Editing a nanobody against a DUF3224 domain-containing protein

Target, a DUF3224 domain-containing protein: MDTTETITARFEVTGWDPEPLAGLDGDWVGAIVMRKRYTEGLVGESVAHFVSSGTEEGGRGYLAAERVTGALPDGRNGSFTVHHGALQHPDDPSAFGYIVPGTGTGDFAAFRGEARILHDERGPFFVLSLAG

Starting nanobody, numbered sequentially along the chain: QVQLVETGGGLVQAGGSLRLSCVASGGSFRTPRSGWFRQAPGKERDFVAGINNVYFATYYQDSVKGRFTISRDNAKNTVYLQMNSLKPEDTAVYYCKATVLYKDNPGYPEDVWGRGTLVTVSS

Predicted complex (target, then binder):
């Protein structure tokens, strides 16, 4: 009943393209299209649309919508959308992420749950905690 | 070709501090992540600290948590390692590493290493 499937998916950033924001007055927010290659735990790729604000000295924050397409070692394949974001502030370093329910395709059609980005010496990875 | 150059190493007494700098230069590039590694005589190169510029994350080897701080100045393409409360076991050659995306070769990130800077902590 309480068994939650967990997927650990390593990735590398393979593209980083600034994107103009329509109607922007000033430079309080920037946008980037990022591409990722997933190499372990899920093999595939993604496109992520980031918006971010702040400075390195005064704190930073981002929000992203990311479309992941790939396959698991057990043969399941498909796509799904993740919303995620984080703050980088000395007194409030917080982060969130979730698979957007109903956005999955193929074997991932029912995917929903938490999506967290963690880091170790080998670099970044998603931990997807799928809800039943 | 991006080159990484470390500076700031030297001899320091136990309990002291040093700040290492790693300047990246050469062409048009992005650095999604950077880090510091160290190699003591006769040992393998070990991870020390890392910074991810995409996710605003810093992460540390357990033995340096609370003593070392990694940071970055994007305008100068420079990554720093502030080392406080140094111990003799911190003696090593410290290497900067960055994962680099070249604007003219997207899709092919490359790991680049600096030449290293020696830190000696005397008791």
């Amino acid at each position: 009943m309480d068994t939650t499937e967990t997927i650990t998916a390593r990735f590398e950033v393979t593209g980083w393209d600034p994107e103009p924001l329509a109607g922007l007055d000033g430079d309080w927010v920037g946008a980037i299209v990022m591409r990722k290659r997933y190499t372990e735990g899920l093999v595939g790729e993604s496109v992520a649309h980031f918006v971010s604000s702040g400075t390195e000295e005064g704190g930073r924050g981002y929000l992203a919508a990311e479309r992941v397409t790939g396959a698991l070692p057990d043969g399941r394949n498909g796509s799904f959308t993740v919303h995620h974001g984080a703050l980088q502030h000395p007194d409030d370093p917080s982060a969130f992420g979730y698979i957007v329910p109903g956005t999955g395709t193929g074997d991932f059609a029912a995917f929903r749950g938490e999506a967290r980005i963690l880091h170790d010496e080998r670099g970044p990875f998603f931990v997807l905690s799928l809800a039943g | 070709q991006v080159q990484l150059v470390e500076t700031g190493g030297g001899l320091v007494q136990a309990g002291g501090s040093l700040r290492l700098s790693c300047v990246a230069s050469g062409g048009s590039f992005r650095t999604p992540r950077s880090g510091w590694f160290r190699q003591a005589p006769g040992k393998e190169r070990d991870f020390v600290a890392g910074i991810n510029n995409v996710y605003f994350a810093t992460y540390y080897q357990d033995s340096v948590k609370g003593r070392f701080t990694i940071s970055r100045d994007n305008a100068k393409n420079t990554v720093y390692l502030q080392m406080n409360s140094l111990k003799p076991e911190d003696t090593a050659v410290y290497y900067c590493k960055a994962t680099v995306l070249y604007k003219d070769n997207p899709g092919y990130p490359e790991d680049v290493w600096g030449r290293g800077t020696l830190v000696t902590v005397s008791s």

Every structure here comes from a model, and every effect on binding is predicted from those modelled interfaces rather than measured.

1. The first candidate has histidine in place of Tyr59, in the nanobody's CDR2. It ranks far lower than the starting design, which stays the parent. Tyr59 rests against the target's His119 and Asp120, and with histidine the complex cannot be modelled reliably. The smaller, more polar ring may cover that strand less well.

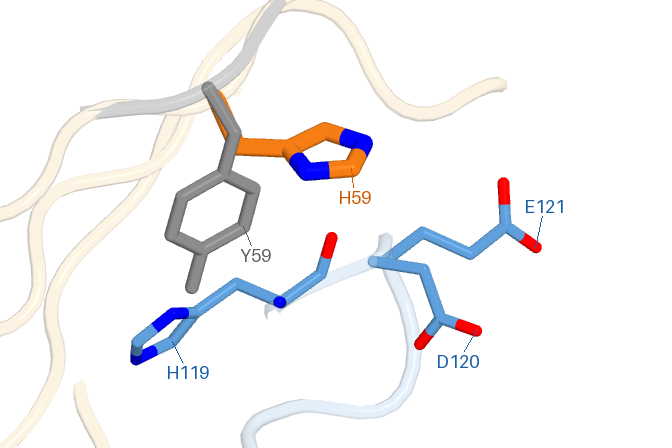
Histidine in place of Tyr59 near target His119, Asp120 and Glu121, with the old side chain gray, the new one orange and target residues blue. These views use one predicted model apiece and draw its polar contacts as dashes; the text follows the consensus of the predictions, so the two can differ.

2. Three edits come together: proline in place of Arg30 (CDR1), tyrosine in place of Phe56 (CDR2) and asparagine in place of Leu101 (CDR3). Predicted affinity is much lower. In the parent, Arg30 lies against target Trp16 and Pro18, Phe56 against target Arg60, Gly61, Tyr62 and Gln88, and Leu101 along target Val13 to Gly15. The candidate has no dependable pose, and with all three loops altered, no single edit can be blamed.

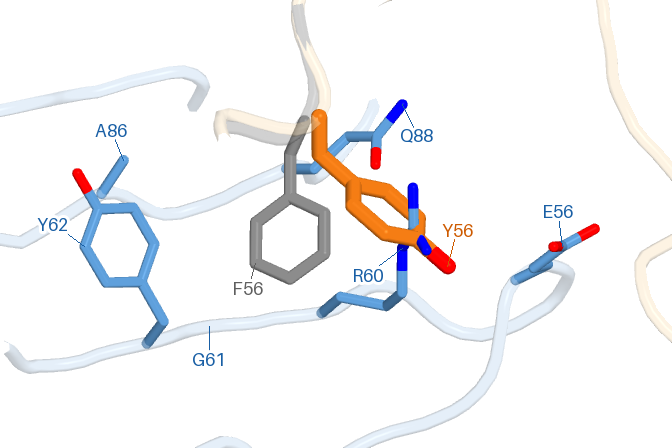
Tyrosine in place of Phe56, with target Arg60, Gly61, Tyr62 and Gln88.

3. Within CDR3, this candidate carries proline in place of Tyr102, serine in place of Pro106 and arginine in place of Gly107. The set is predicted to boost binding and becomes the parent. None of the new residues holds a steady contact, and the backbone hydrogen bonds from Gly107 to target Thr14 and Arg37 disappear, as does Pro32's contact with target Val13.

The gains lie elsewhere: the binder's Asn105 now meets target Gly15 and hydrogen-bonds to the backbone of Trp16, while its Arg33 reaches target Pro124. Moving a proline and replacing a glycine could reshape the loop, though the credit belongs to the group.

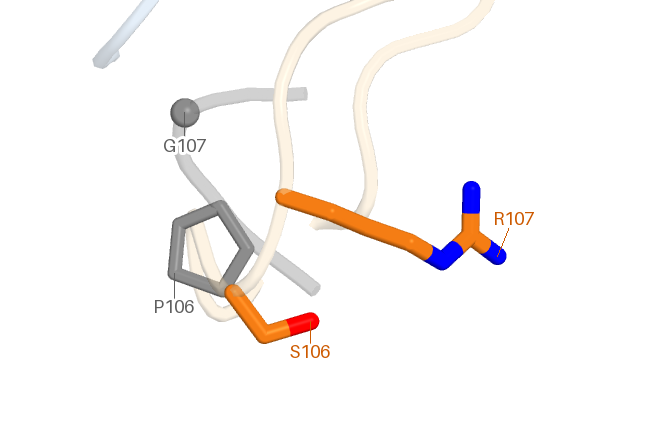
Arginine in place of Gly107 and serine in place of Pro106, with no target residue near enough to draw.

4. Next come isoleucine in place of Arg30, leucine in place of Phe56 and aspartate in place of Asn105. Together they are predicted to diminish binding sharply, and no trustworthy pose emerges. Both Arg30 and Phe56 give way to shorter side chains. Asn105 also hydrogen-bonds to target Asp17 in the parent, so an aspartate there could face a like charge. Any of these might contribute.

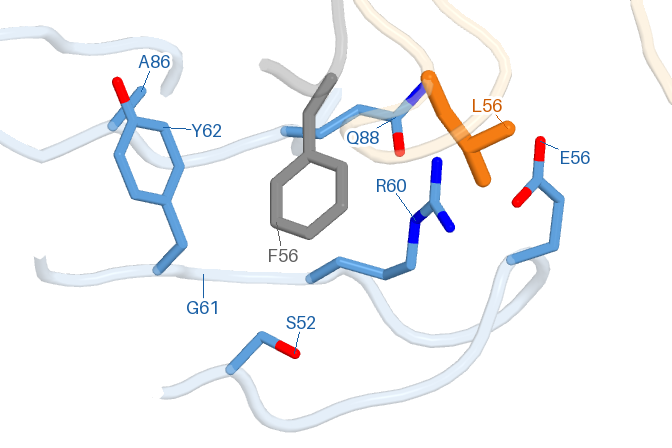
Leucine in place of Phe56, with target Arg60, Gly61, Tyr62 and Gln88.

5. With asparagine in place of Arg30 as its only edit, the candidate ranks far lower. Arginine's long side chain lies against target Trp16 and Pro18, whereas the asparagine version finds no convincing placement. A short amide probably cannot offer those rings the same surface.

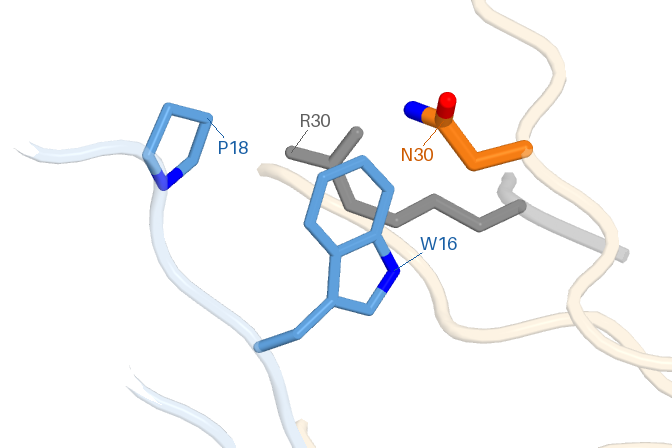
Asparagine in place of Arg30, beside target Trp16 and Pro18.

6. Here the edits are leucine in place of Asn52, valine in place of Tyr55 and lysine in place of Pro109. Predicted affinity falls steeply. The parent's Asn52 hydrogen-bonds to target His119, which leucine's side chain cannot do. Tyr55 sits among target Phe11, Phe50, Tyr62, Ile117 and His119 and hydrogen-bonds to Lys36, while Pro109 in CDR3 touches target Val13 and Thr14. The new pose is too uncertain to show which change matters.

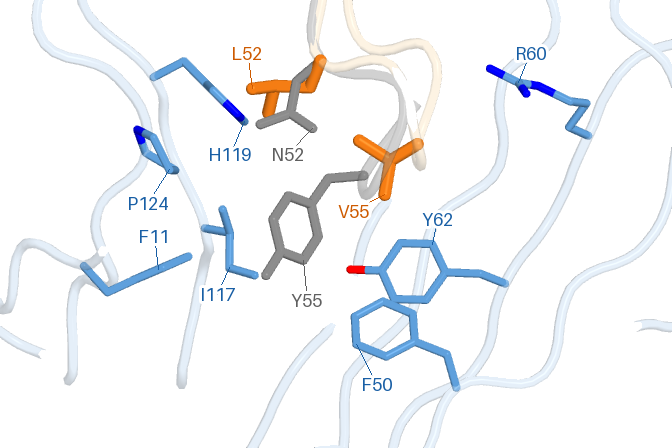
Valine in place of Tyr55 and leucine in place of Asn52, with target Phe11, Phe50, Tyr62, Ile117 and His119.

7. Aspartate in place of Tyr55 is predicted to diminish this parent's binding greatly. The edit trades a ring that fills a largely aromatic pocket, and bonds to target Lys36, for a short charged group. Lost packing could be involved, but without a reliable model of the complex the cause stays open.

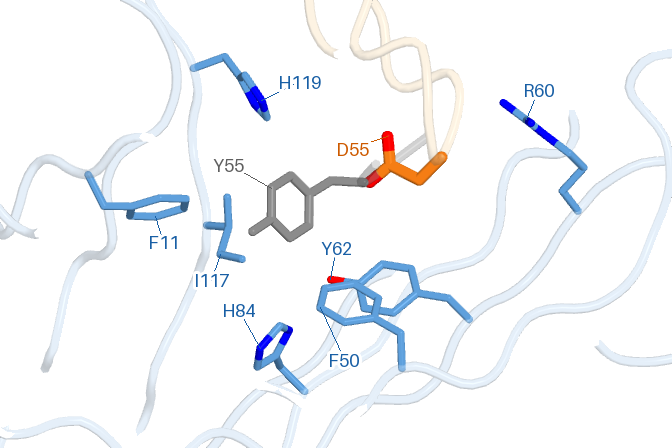
Aspartate in place of Tyr55, with target Phe11, Phe50, Tyr62, Ile117 and His119.

8. This candidate combines lysine in place of Arg33 (CDR1), glycine in place of Asn105 and threonine in place of Tyr108 (both CDR3). It ranks far below the parent and settles into no clear pose. Lysine keeps the charge but lacks the flat guanidinium of Arg33, a residue that lies against target Gly123 and Pro124. Glycine removes the amide that Asn105 presents near target Trp16 and Asp17, and threonine removes a ring that contacts target Thr14 and Arg37. The effects cannot be separated.

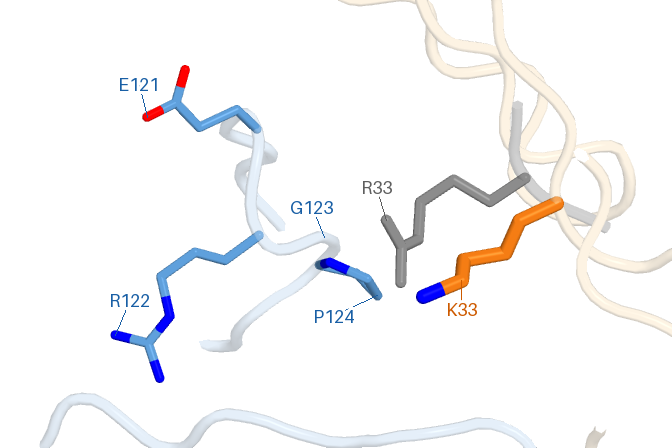
Lysine in place of Arg33, along target Glu121 to Pro124.

9. Isoleucine goes in place of Pro32 in CDR1, and predicted affinity is higher, so this candidate takes over as the parent. Proline touches only target Trp16, while isoleucine touches both Trp16 and Val13. A branched hydrocarbon side chain plausibly suits this nonpolar patch better. The improvement comes even though the binder's Asn105 loses its contacts with target Gly15, Trp16 and Asp17, which suggests those are dispensable.

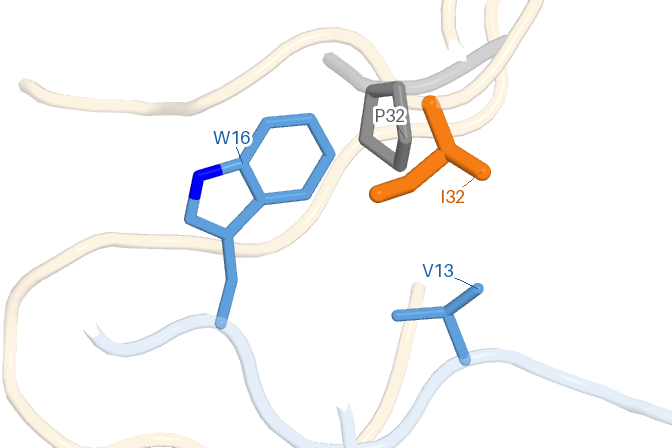
Isoleucine in place of Pro32, beside target Val13 and Trp16.

10. The next candidate brings tryptophan in place of Arg30, tyrosine in place of Ile32 and glutamate in place of Phe56. It ranks much lower, and its placement on the target is unresolved. Two bulky rings might crowd target Trp16, which both Arg30 and Ile32 touch. Glutamate also gives up the ring that Phe56 lays against target Arg60, Gly61, Tyr62, Leu87 and Gln88. Neither explanation is tested on its own.

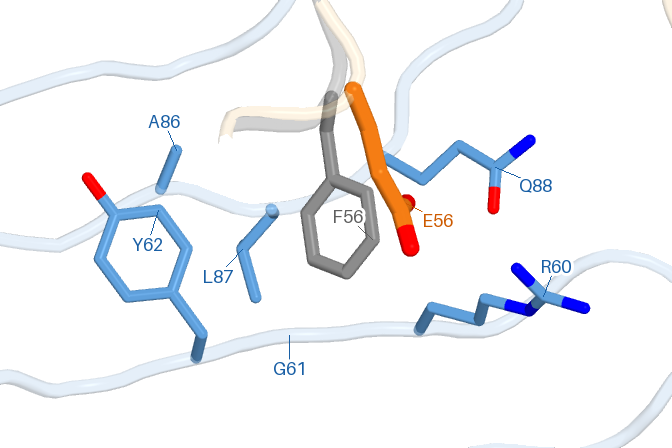
Glutamate in place of Phe56, with target Arg60, Gly61, Tyr62, Leu87 and Gln88.

11. For serine in place of Tyr55, predicted affinity is far lower. Serine retains a hydroxyl, but is probably too short to reproduce the tyrosine's hydrogen bond to target Lys36 or its packing among the pocket's rings. No credible pose shows it gaining anything in return.

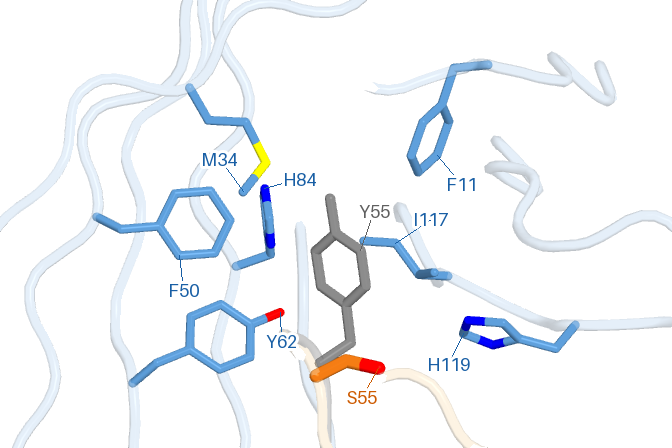
Serine in place of Tyr55, with target Phe11, Phe50, Tyr62, Ile117 and His119.

12. Leucine in place of Tyr55 is predicted to diminish binding severely, and the complex cannot be placed with any certainty. Leucine might seem a match for target Phe11, Phe50 and Ile117, but it has a different shape from tyrosine and no polar group for Lys36 or His119. Hydrophobicity alone appears insufficient here.

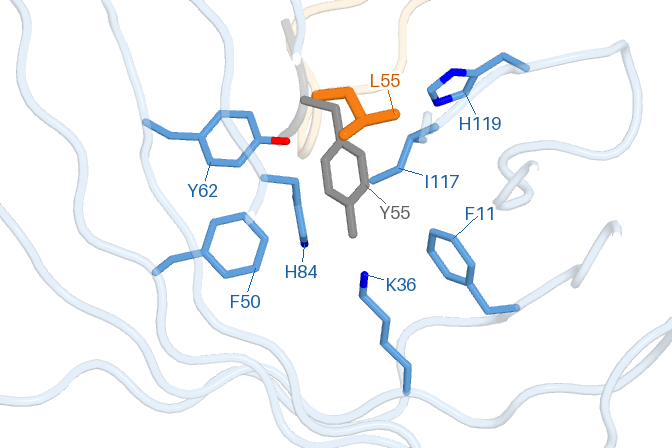
Leucine in place of Tyr55, with target Phe11, Lys36, Phe50, Tyr62 and His119.

13. With threonine in place of Leu101, the candidate ranks far lower. Leucine lies over target Thr14 and Gly15, whereas threonine keeps no consistent contact, and the binder's Ile32 also comes off target Trp16. New contacts from Asn105 to target Asp17 and from Pro109 to target Val13 do not compensate. Leucine's nonpolar reach likely matters for covering a strand where glycine leaves the backbone exposed.

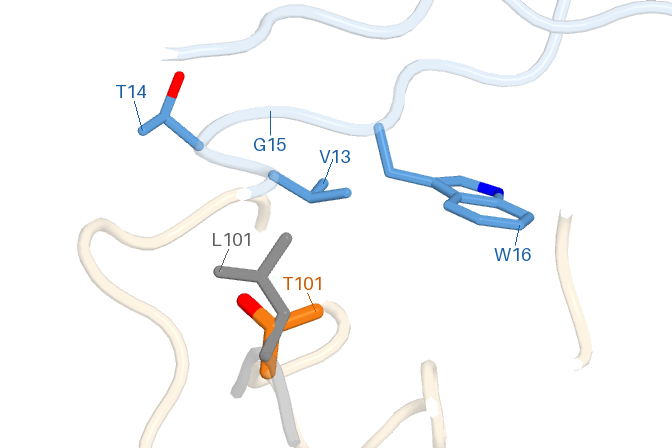
Threonine in place of Leu101, along target Val13 to Trp16.

14. Tryptophan in place of Arg33 gives a much lower predicted affinity. Arginine runs alongside target Gly123 and Pro124, but the tryptophan makes no lasting contact. The binder also seems to shift: its Leu101 exchanges target Gly15 for Trp16, and its framework Ala75 meets target Glu56. A rigid, uncharged ring may be unable to follow this turn as arginine does.

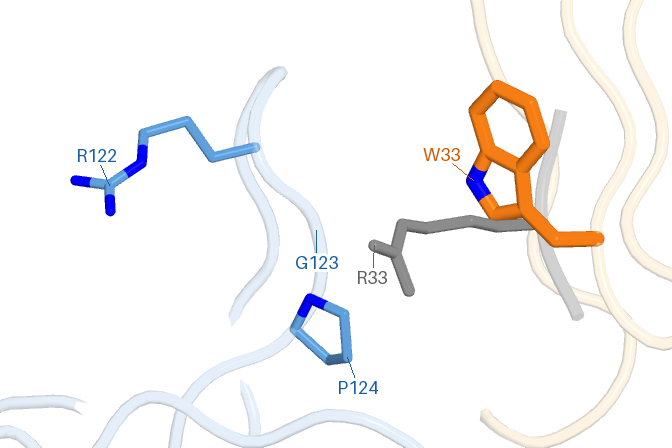
Tryptophan in place of Arg33, beside target Arg122, Gly123 and Pro124.

15. Aspartate in place of Arg107 is predicted to diminish binding heavily, leaving no well-defined pose. Arg107 only grazes target Thr14 and Arg37, so its contacts do not explain the size of the drop. Reversing the charge might affect how CDR3 folds, but that is conjecture.

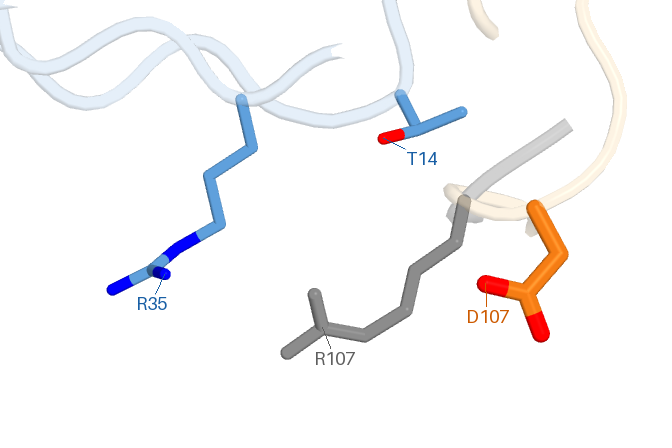
Aspartate in place of Arg107, near target Thr14 and Arg35.

16. Tyrosine in place of Phe56, now tried alone, ranks lower than the parent. The ring still contacts target Arg60, Gly61, Tyr62 and Gln88, but no longer Leu87. The added hydroxyl gains no hydrogen bond and may nudge the ring out of its best fit. This loss is smaller than that of candidate 2, which included the same edit among others on an earlier parent.

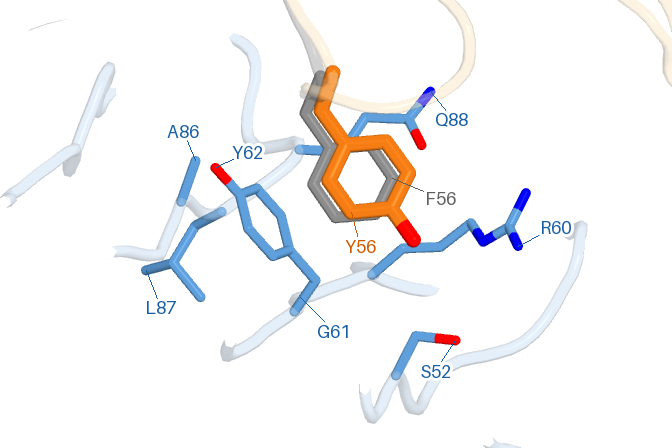
Tyrosine in place of Phe56, with target Arg60, Gly61, Tyr62, Leu87 and Gln88.

17. Aspartate in place of Tyr55 returns on the current parent. It is predicted to boost binding, and the edit is carried forward. Aspartate keeps contact with target Tyr62 and hydrogen-bonds to His119, while the binder's Asn52 loses its own bond to that histidine. Gone too are the tyrosine's contacts with target Phe11, Phe50, Ile117 and Lys36.

A carboxylate paired with histidine could be worth that trade, and neither serine nor leucine offers one. Yet the same edit ranks far lower in candidate 7, whose parent differs only in having proline at 32. The contacts do not explain the reversal, so the benefit should be treated as dependent on context.

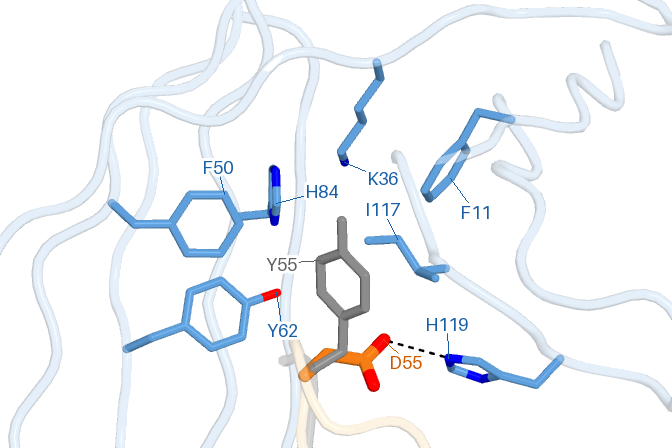
Aspartate in place of Tyr55, with target Phe11, Lys36, Phe50, Tyr62 and His119.

18. Asparagine in place of Arg30 is also tried again, and predicted affinity is far lower. In this parent, Arg30 both leans on target Trp16 and hydrogen-bonds to its backbone. As in candidate 5, asparagine yields no reliable pose, probably because it lacks arginine's reach.

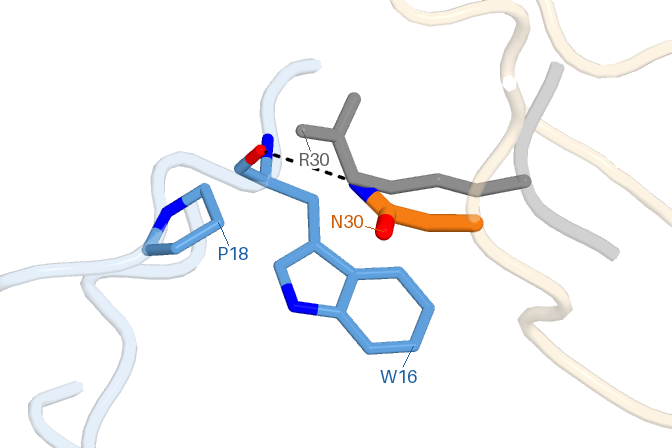
Asparagine in place of Arg30, near target Trp16 and Pro18.

Candidate 17 is the best design overall. It ranks far higher than the starting nanobody, and its interface is predicted with confidence. It carries isoleucine at 32, aspartate at 55, proline at 102, serine at 106 and arginine at 107.

Final sequence: QVQLVETGGGLVQAGGSLRLSCVASGGSFRTIRSGWFRQAPGKERDFVAGINNVDFATYYQDSVKGRFTISRDNAKNTVYLQMNSLKPEDTAVYYCKATVLPKDNSRYPEDVWGRGTLVTVSS

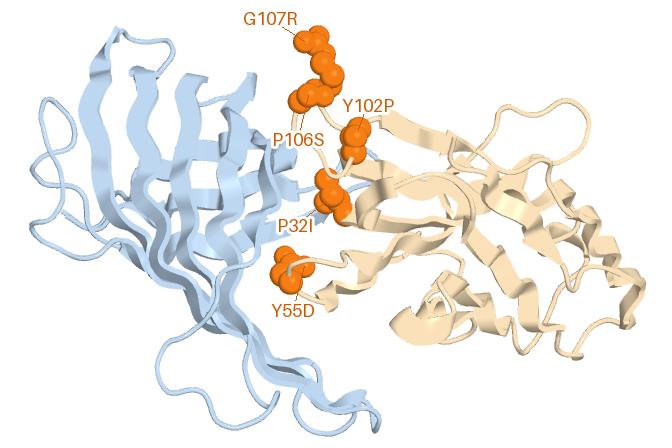
The whole final complex, with the target pale blue, the binder pale orange and side chains that differ from the start as orange spheres.

The predictions favor a binder that covers the target's strand from Glu12 to Trp16. That means a long arginine at 30 against Trp16, a branched nonpolar isoleucine at 32 against Val13, and leucine at 101 over Thr14 and Gly15. They also favor arginine at 33, which in the final model forms a salt bridge with target Glu12 while touching Gly123 and Pro124.

In CDR2, the preferred residues are phenylalanine at 56 against target Arg60 to Tyr62 and Gln88, and tyrosine at 59 against target His119 and Asp120. Position 55 accepts a pocket-filling tyrosine or, only in the design with Ile32, an aspartate bonded to target His119. The binder's Val54 contacts target Trp16, Met34 and Phe50, and its framework Phe37 and Phe47 contact target Glu121, though none of these three is tested by an edit.

The predictions argue against short polar residues at 30 and 101, tryptophan at 33, serine or leucine at 55, an added hydroxyl at 56, histidine at 59 and aspartate at 107.